Biochemist: The target is a DOMON-like domain-containing protein from Cyanophyceae, possibly just one domain of it.

Target sequence: MRSHTFSLQPFKPVNIDLQITGEVARENHILTVHYILKGDLNKIELPPTEKNPNRKDGLWETTCFEFFLGRHYSSHYWEFNLSPGGDWNVYRFEDYRKTMELENSVHSLPFNVLRDSNALFLGLELDLHELDTTVNENFDISITTVIKQKDGDISYWAVEHCGKEADFHLRDSFLFYV

Starting minibinder: SRKEILREIVKIFVKHFAEQGLVDKEKAEKKVEEMTEEELKSLLKALSRNPNVKIDAKYFIKKYGIN

Predicted structure:
């Protein structure tokens, strides 16, 4: 088992007091990602809980929890988008922002969300076998979040920002080996 | 630390239970502070598998003796 804790940093200073922390851990073929968002969440645009969560494009246009999963010896990676309302998507890429396609091998992506005015938890378990992976394959992971404030400001949060602009796709930022 | 992160997550569940009148928040949080990392991990896995708040609260109370 490998595990990492994280505390995300915004690319640019934000005008609200907000913390995004959590953990990513792997046991065998099961990857677990847990996010904790703390602060005055009434200032954050949080999609309401969906009755029928579904795959959707463009979830990053508002508050969206994300992680990137790269094959350790390859430029190949996936982007996972997790809306606080339950909607989701998974994209696959052959290289940095190249050949973005839906990952059709993933048919559902359930995760738990608990929220109040001061804190939000989001928890996901992923069976890596769903991604046509091998038993002994290792991955590099980046944990990120897009925060949209109700005043319209958008901030980009990551463990480390490796570019001159906010760019979650930069492979040097996939710091968590699992 | 991972123990601290897991503890924070379980406390979010405890607050949710308390808002539904299912547990005493103060007693439950005190018990959570006493748990080991392995206990917290096991509890969170059990709580995360069932979206029914009353079943989750009953499990928490039964296993850890909190009312």
């Amino acid at each position: 088992m490998r595990s990492h804790t994280f505390s995300l940093q915004p690319f640019k200073p934000v005008n609200i007091d907000l913390q995004i922390t959590g953990e990513v851990a792997r046991e065998n073929h099961i990857l677990t990602v847990h996010y904790i968002l703390k602060g005055d969440l009434n200032k954050i645009e949080l999609p309401p809980t969906e009755k029928n969560p579904n795959r959707k494009d463009g979830l990053w246009e508002t508050t969206c929890f994300e992680f990137f999963l790269g094959r350790h010896y390859s430029s190949h990676y996936w982007e996972f988008n997790l809306s606080p309302g339950g909607d989701w998507n998974v994209y696959r890429f052959e290289d940095y922002r190249k050949t973005m396609e839906l990952e059709n091998s993933v048919h559902s992506l359930p995760f738990n969300v608990l929220r109040d005015s001061n804190a939000l938890f989001l928890g996901l378990e992923l069976d890596l076998h769903e991604l046509d992976t091998t038993v002994n394959e290792n991955f590099d992971i980046s944990i990120t979040t897009v925060i949209k404030q109700k005043d319209g400001d958008i901030s980009y949060w990551a463990v480390e920002h490796c570019g001159k602009e906010a760019d979650f796709h930069l492979r040097d930022s996939f710091l968590f080996y699992v | 630390s991972r123990k601290e992160i897991l503890r924070e997550i379980v406390k979010i569940f405890v607050k949710h239970f308390a808002e539904q009148g299912l547990v005493d928040k103060e007693k439950a949080e005190k018990k959570v502070e006493e748990m080991t990392e392995e206990e917290l991990k096991s509890l969170l896995k059990a709580l995360s598998r069932n979206p029914n708040v009353k079943i989750d609260a009953k499990y928490f109370i039964k296993k850890y003796g909190i009312n």

Structural biologist: All structures and outcomes here come from computation, and none has been measured experimentally.

Biochemist: What does the mutation I9L do to the binder?

Structural biologist: Predicted affinity is much lower. Ile9, in the binder's first helix, rests against the target's His34, Ile36 and Phe121, and with leucine there is no reliable model of the complex. Both side chains are equally large and nonpolar, so this spot probably depends on isoleucine's branching pattern. The starting sequence remains the working design.

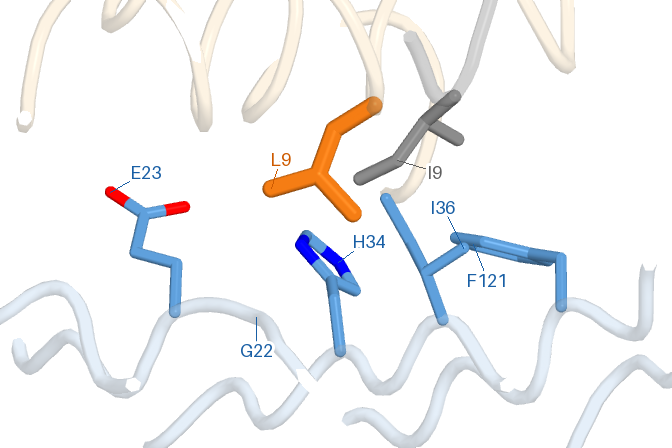
I9L near the target's His34, Ile36 and Phe121, with the old side chain gray, the new one orange and target residues blue. Here and below, any dashes link polar atoms that lie close in one sampled model; the discussion ignores those that don't recur across predictions.

Biochemist: How about I12V with K15F, along the same helix?

Structural biologist: That variant has far lower predicted affinity and is dropped. The binder's Ile12 covers the target's Leu114 and Phe121, while its Lys15 forms a salt bridge with the target's Asp116. Valine is shorter and phenylalanine uncharged, so either could be responsible, but the variant's placement is too uncertain to tell.

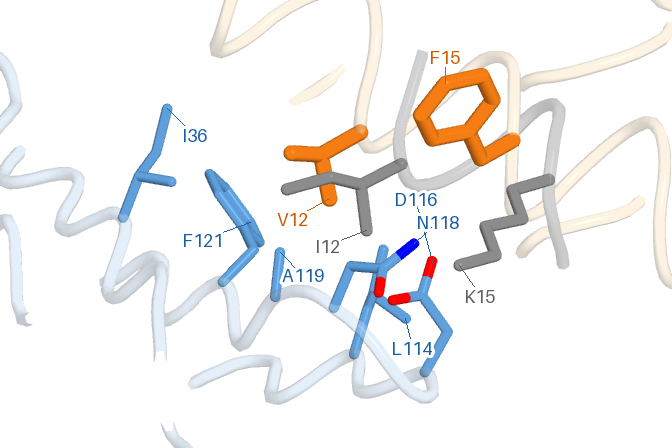
I12V and K15F near the target's Leu114, Asp116 and Phe121.

Biochemist: What happens with R49D, in the third helix?

Structural biologist: Predicted affinity is higher, and this becomes the working design. The binder's Arg49 has no lasting contact with the target. Its replacement lies near the target's Glu125, an unfavorable meeting of negative charges, but the binder's Lys45 gains a salt bridge to that glutamate. The new bridge may outweigh the repulsion.

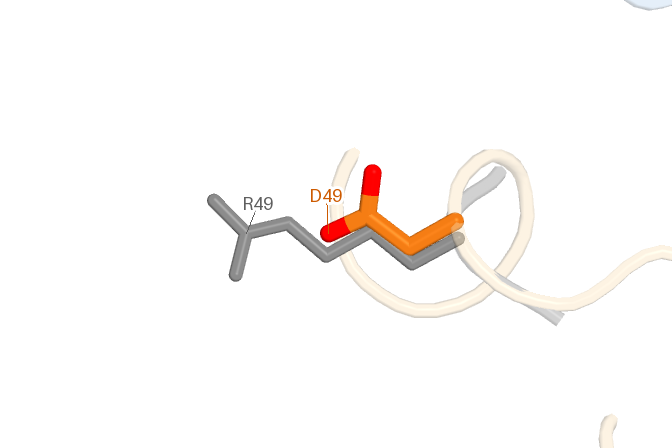
R49D, with no target residue near enough to draw.

Biochemist: And F13A, back in the first helix?

Structural biologist: It gives lower predicted affinity, so we keep phenylalanine. The binder's Phe13 lies against the target's Leu114 and Phe121, whereas alanine only grazes Leu114. A backbone hydrogen bond appears between the binder's Leu47 and the target's Asn112, but apparently cannot make up for the lost nonpolar contact.

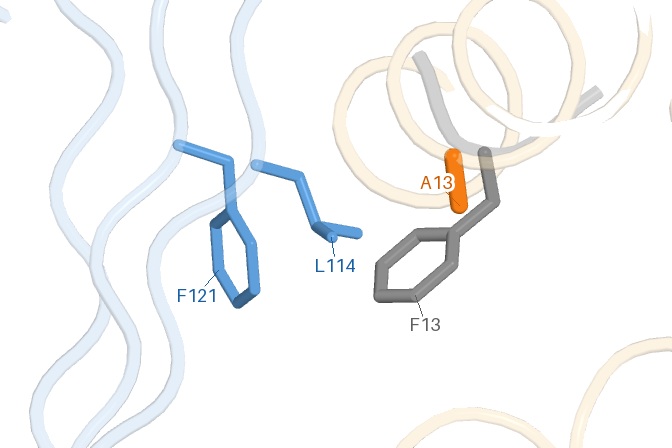
F13A beside the target's Leu114 and Phe121.

Biochemist: What about S1L together with L44F?

Structural biologist: Predicted affinity comes out much lower, and neither is kept. Ser1, at the binder's tip, just brushes the target's Thr5, while Leu44 in the third helix leans on the target's His34. The variant has no dependable docked position. A rigid ring at 44 might crowd the interface, though the mutations aren't tested separately.

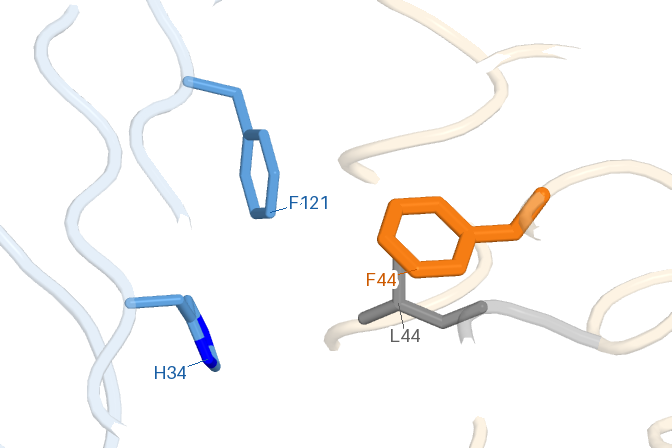
L44F near the target's His34 and Phe121.

Biochemist: How does a variant with E19K, P51L and Y59E fare?

Structural biologist: Its predicted affinity is higher, and all three enter the working design. In the first helix, Glu19 sits near the target's Asp116; lysine removes that charge conflict while making only slight contact. In a binder loop, Pro51 skims the target's Asn112, whereas leucine settles against both Asn112 and Leu114. Position 59, in the fourth helix, has no regular target contact either way. The binder's Asp49 is also no longer close to the target's Glu125. Less repulsion and more packing are both plausible causes, and I can't divide the credit.

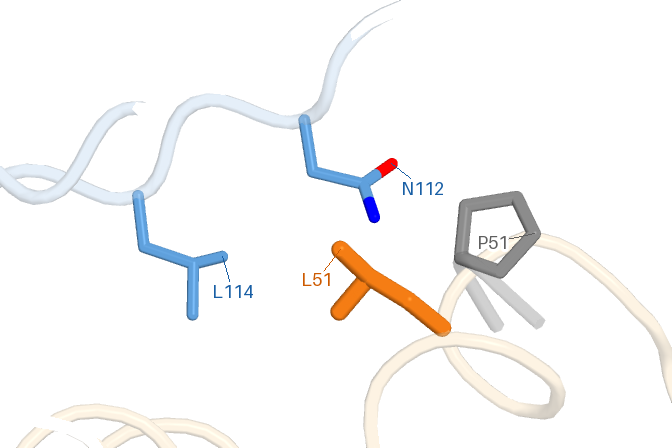
P51L beside the target's Asn112 and Leu114.

Biochemist: What follows from K11E and N52K?

Structural biologist: Predicted affinity is about the same, so the working design stands. Position 11 in the first helix doesn't engage the target with either charge, and loop position 52 only brushes the target's Asn112 before and after. The interface seems to ask little of them.

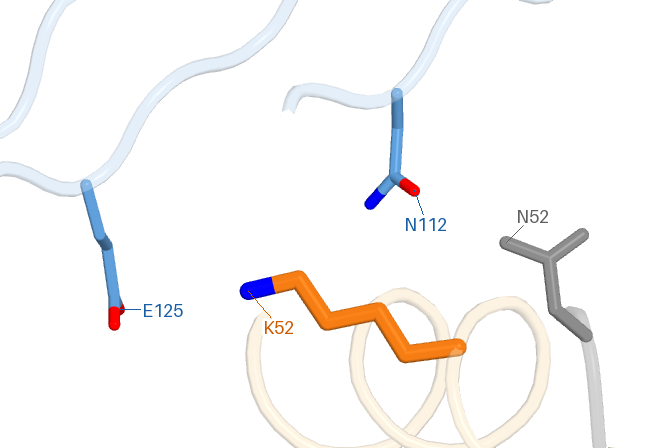
N52K near the target's Asn112 and Glu125.

Biochemist: And I12L, L44W and K45L in combination?

Structural biologist: They give much lower predicted affinity and are discarded. In the working design, Ile12 lies on the target's Leu114 and Phe121, Leu44 lightly touches its His34, and Lys45 pairs with its Glu125. Altered shape at 12, bulk at 44 or lost charge at 45 could each hurt, and there is no trustworthy pose to distinguish them.

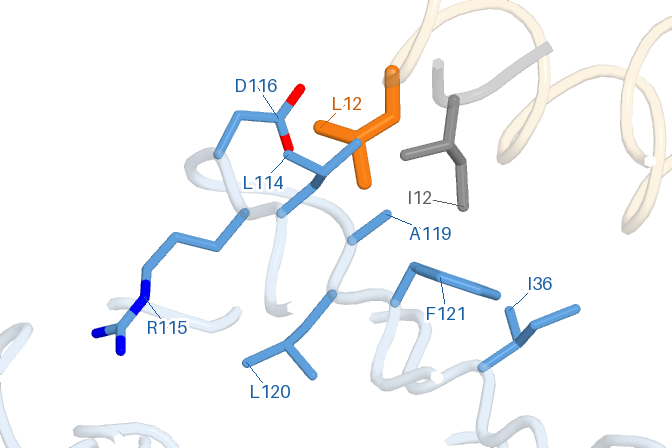
I12L near the target's Ile36, Leu114 and Phe121.

Biochemist: What do M35F and F60V do?

Structural biologist: With those, predicted affinity is higher, and both are carried forward. Binder position 35 is in a loop and 60 is in the fourth helix. Neither makes consistent contact with the target before or after, so the contacts don't explain the gain.

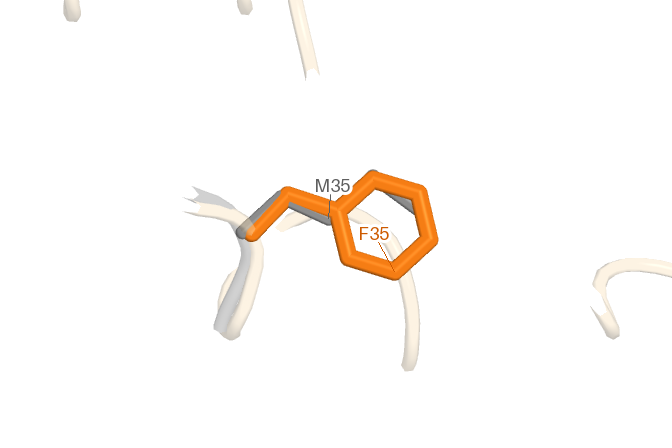
M35F, with no target residue close enough to show.

Biochemist: What about V14I?

Structural biologist: Predicted affinity hardly changes, and valine stays. Although it belongs to the binder's first helix, position 14 has no sustained target contact with either side chain, which may be why an extra carbon matters so little.

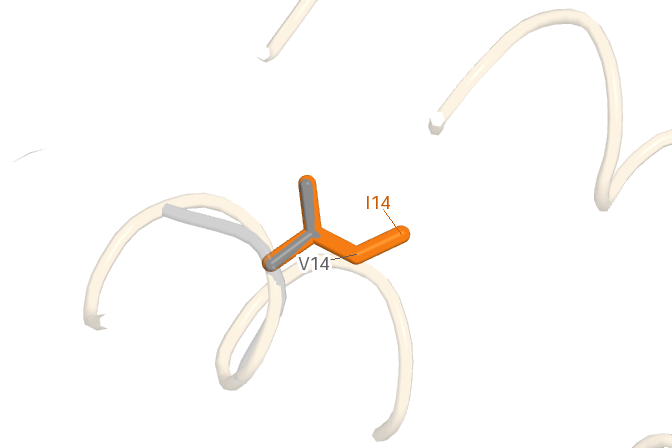
V14I, with no target residue within drawing range.

Biochemist: How do L6M, E8A and I12A turn out?

Structural biologist: Far lower in predicted affinity, so the working design is unchanged. Along the first helix, Leu6 grazes the target's Glu23, Glu8 lies against its Ile36 and Lys38 and forms a salt bridge with the lysine, and Ile12 covers its Leu114 and Phe121. The variant cannot be placed with confidence. I suspect the alanines, which remove both charge and nonpolar surface, though no mutation is isolated.

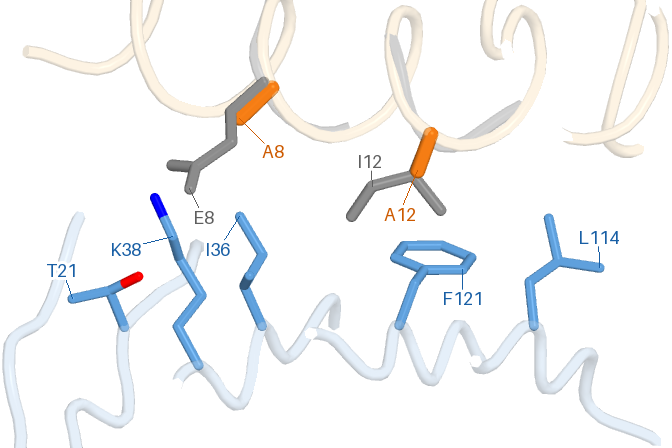
I12A and E8A, with the variant laid onto the earlier design's pose, near the target's Ile36, Lys38, Leu114 and Phe121.

Biochemist: And I61L, in the fourth helix?

Structural biologist: It leaves predicted affinity essentially level and isn't adopted. Neither side chain has a persistent contact with the target. The same swap is costly at binder position 9, suggesting that branching matters more where a residue must fit the target's surface.

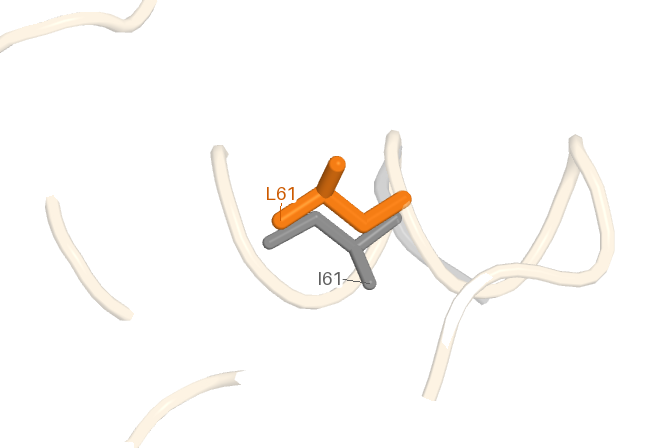
I61L, with no target residue near enough to appear.

Biochemist: What comes of A46Q with A57I?

Structural biologist: Predicted affinity is higher, so the pair joins the working design. These positions, in the third and fourth helices, lack stable target contacts before and after, and the binder's Asp49 actually returns to the vicinity of the target's Glu125. The interface offers no explanation; an effect on the binder's own fold is only a guess.

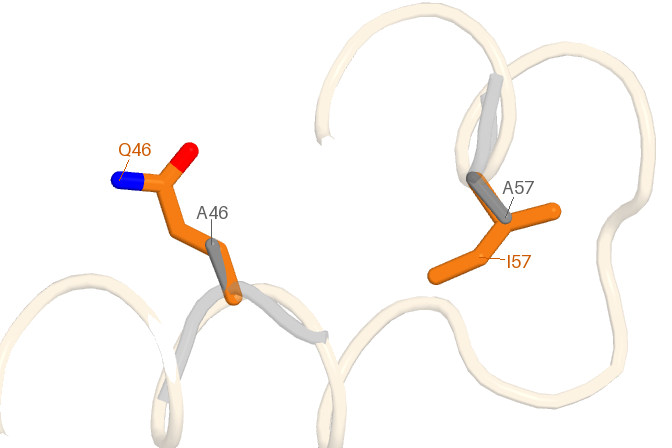
A46Q and A57I, with no target residue close enough to draw.

Biochemist: What does F13A do in this working design?

Structural biologist: Here predicted affinity is much lower, and phenylalanine stays. Alanine again trades the ring's contact with the target's Leu114 and Phe121 for a slight touch on Leu114. The binder's Ile12 picks up the target's Ala119, but its Glu8 stops packing against the target's Lys38. The binder's Lys41 also loses its salt bridge to the target's Glu27, and its Ser48 loses a backbone hydrogen bond to the target's Asn112. Such scattered losses suggest the ring helps seat the whole binder.

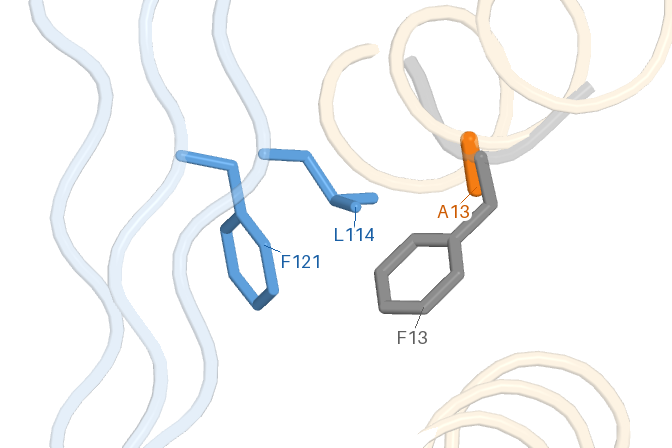
F13A next to the target's Leu114 and Phe121.

Biochemist: How about S1D and I9Q?

Structural biologist: Much lower predicted affinity rules that pair out, and no convincing complex emerges. The binder's Ser1 hardly meets the target's Thr5, but its Ile9 sits on the target's His34, Ile36 and Phe121. Polar glutamine on that largely nonpolar surface is the likelier cause, given how sensitive the position is to leucine, though S1D may contribute.

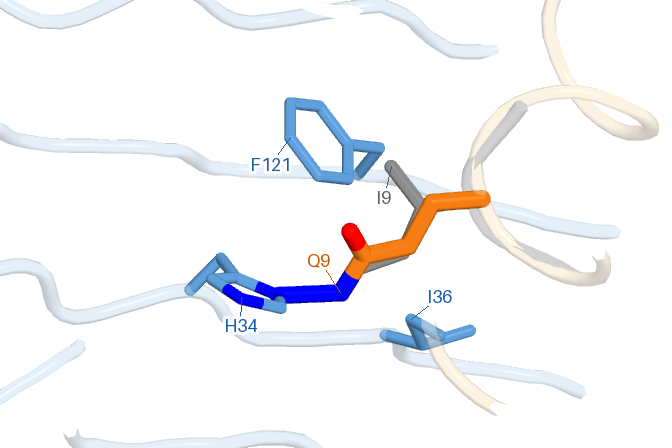
I9Q beside the target's His34, Ile36 and Phe121.

Biochemist: What is the result of L6Q with E8D?

Structural biologist: Predicted affinity is far lower, and we keep neither. Binder position 6 grazes the target's Glu23 both before and after. Aspartate at 8 retains the salt bridge to the target's Lys38 but loses glutamate's packing against Ile36 and Lys38. Length may therefore matter as well as charge, although losing the binder's Leu6 could also disturb its fold.

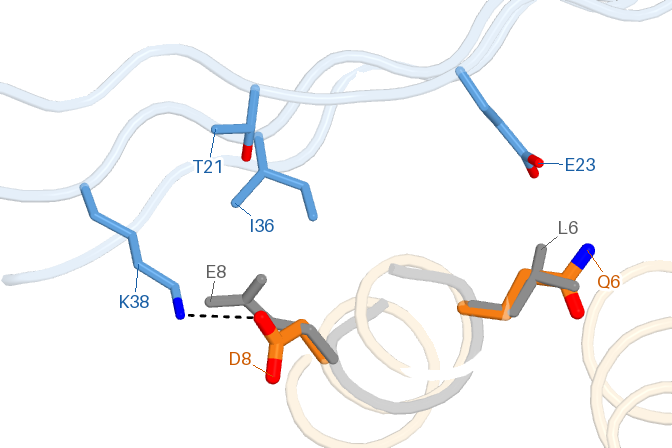
E8D and L6Q near the target's Glu23, Ile36 and Lys38.

Biochemist: And I5N with E8Q?

Structural biologist: That variant is also much lower in predicted affinity and is set aside, with its binding position unresolved. The binder's Ile5 lies across the target's Thr5, Gly22 and Glu23, and asparagine offers less nonpolar surface. Glutamine at 8 keeps glutamate's length but lacks the charge for a salt bridge with the target's Lys38. Either loss could account for it.

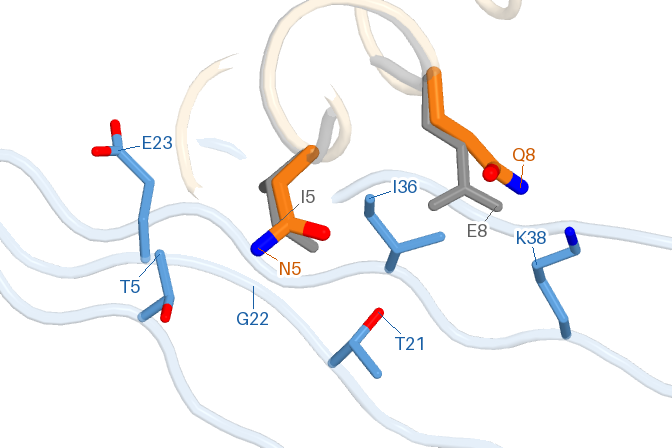
I5N and E8Q, with the variant laid onto the earlier design's pose, near the target's Thr5, Gly22, Glu23 and Lys38.

Biochemist: Which design is best overall?

Structural biologist: The working design carrying E19K, M35F, A46Q, R49D, P51L, A57I, Y59E and F60V. Its predicted affinity is much higher than the starting design's, and its interface is modelled with confidence.

Final sequence: SRKEILREIVKIFVKHFAKQGLVDKEKAEKKVEEFTEEELKSLLKQLSDNLNVKIDIKEVIKKYGIN

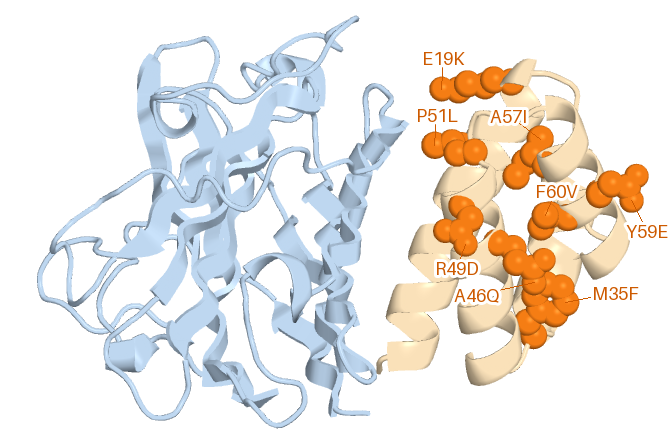
The whole final complex, with the target pale blue, the binder pale orange and side chains that differ from the start as orange spheres.

Biochemist: So what does this target want from a binder?

Structural biologist: The predictions favor a helix laying closely fitted nonpolar side chains across the target's strands: Ile5 on the target's Thr5, Gly22 and Glu23, Ile9 on its His34, Ile36 and Phe121, and Ile12 and Phe13 on its Leu114 and Phe121. The evidence is clearest for Ile9 and Phe13, which are changed alone. The binder's His16 and Leu51 add cover around the target's Leu114, and its Leu44 meets the target's His34.

Around that core, the model favors complementary charges. The binder's Arg2 pairs with the target's Glu23, its Glu8 with Lys38, its Lys41 with Glu27 and its Lys45 with Glu125, while its Lys15 and now Lys19 both pair with Asp116. The binder's Ser48 adds a backbone hydrogen bond to the target's Asn112.

The predictions argue against reshaping binder position 9 or trimming the ring at 13. From combined mutations, they also caution against replacing Ile5, Glu8 or Ile12, or putting an aromatic residue at 44. They tolerate the binder's Asp49 near the target's Glu125, and leave room for gains at positions outside the interface.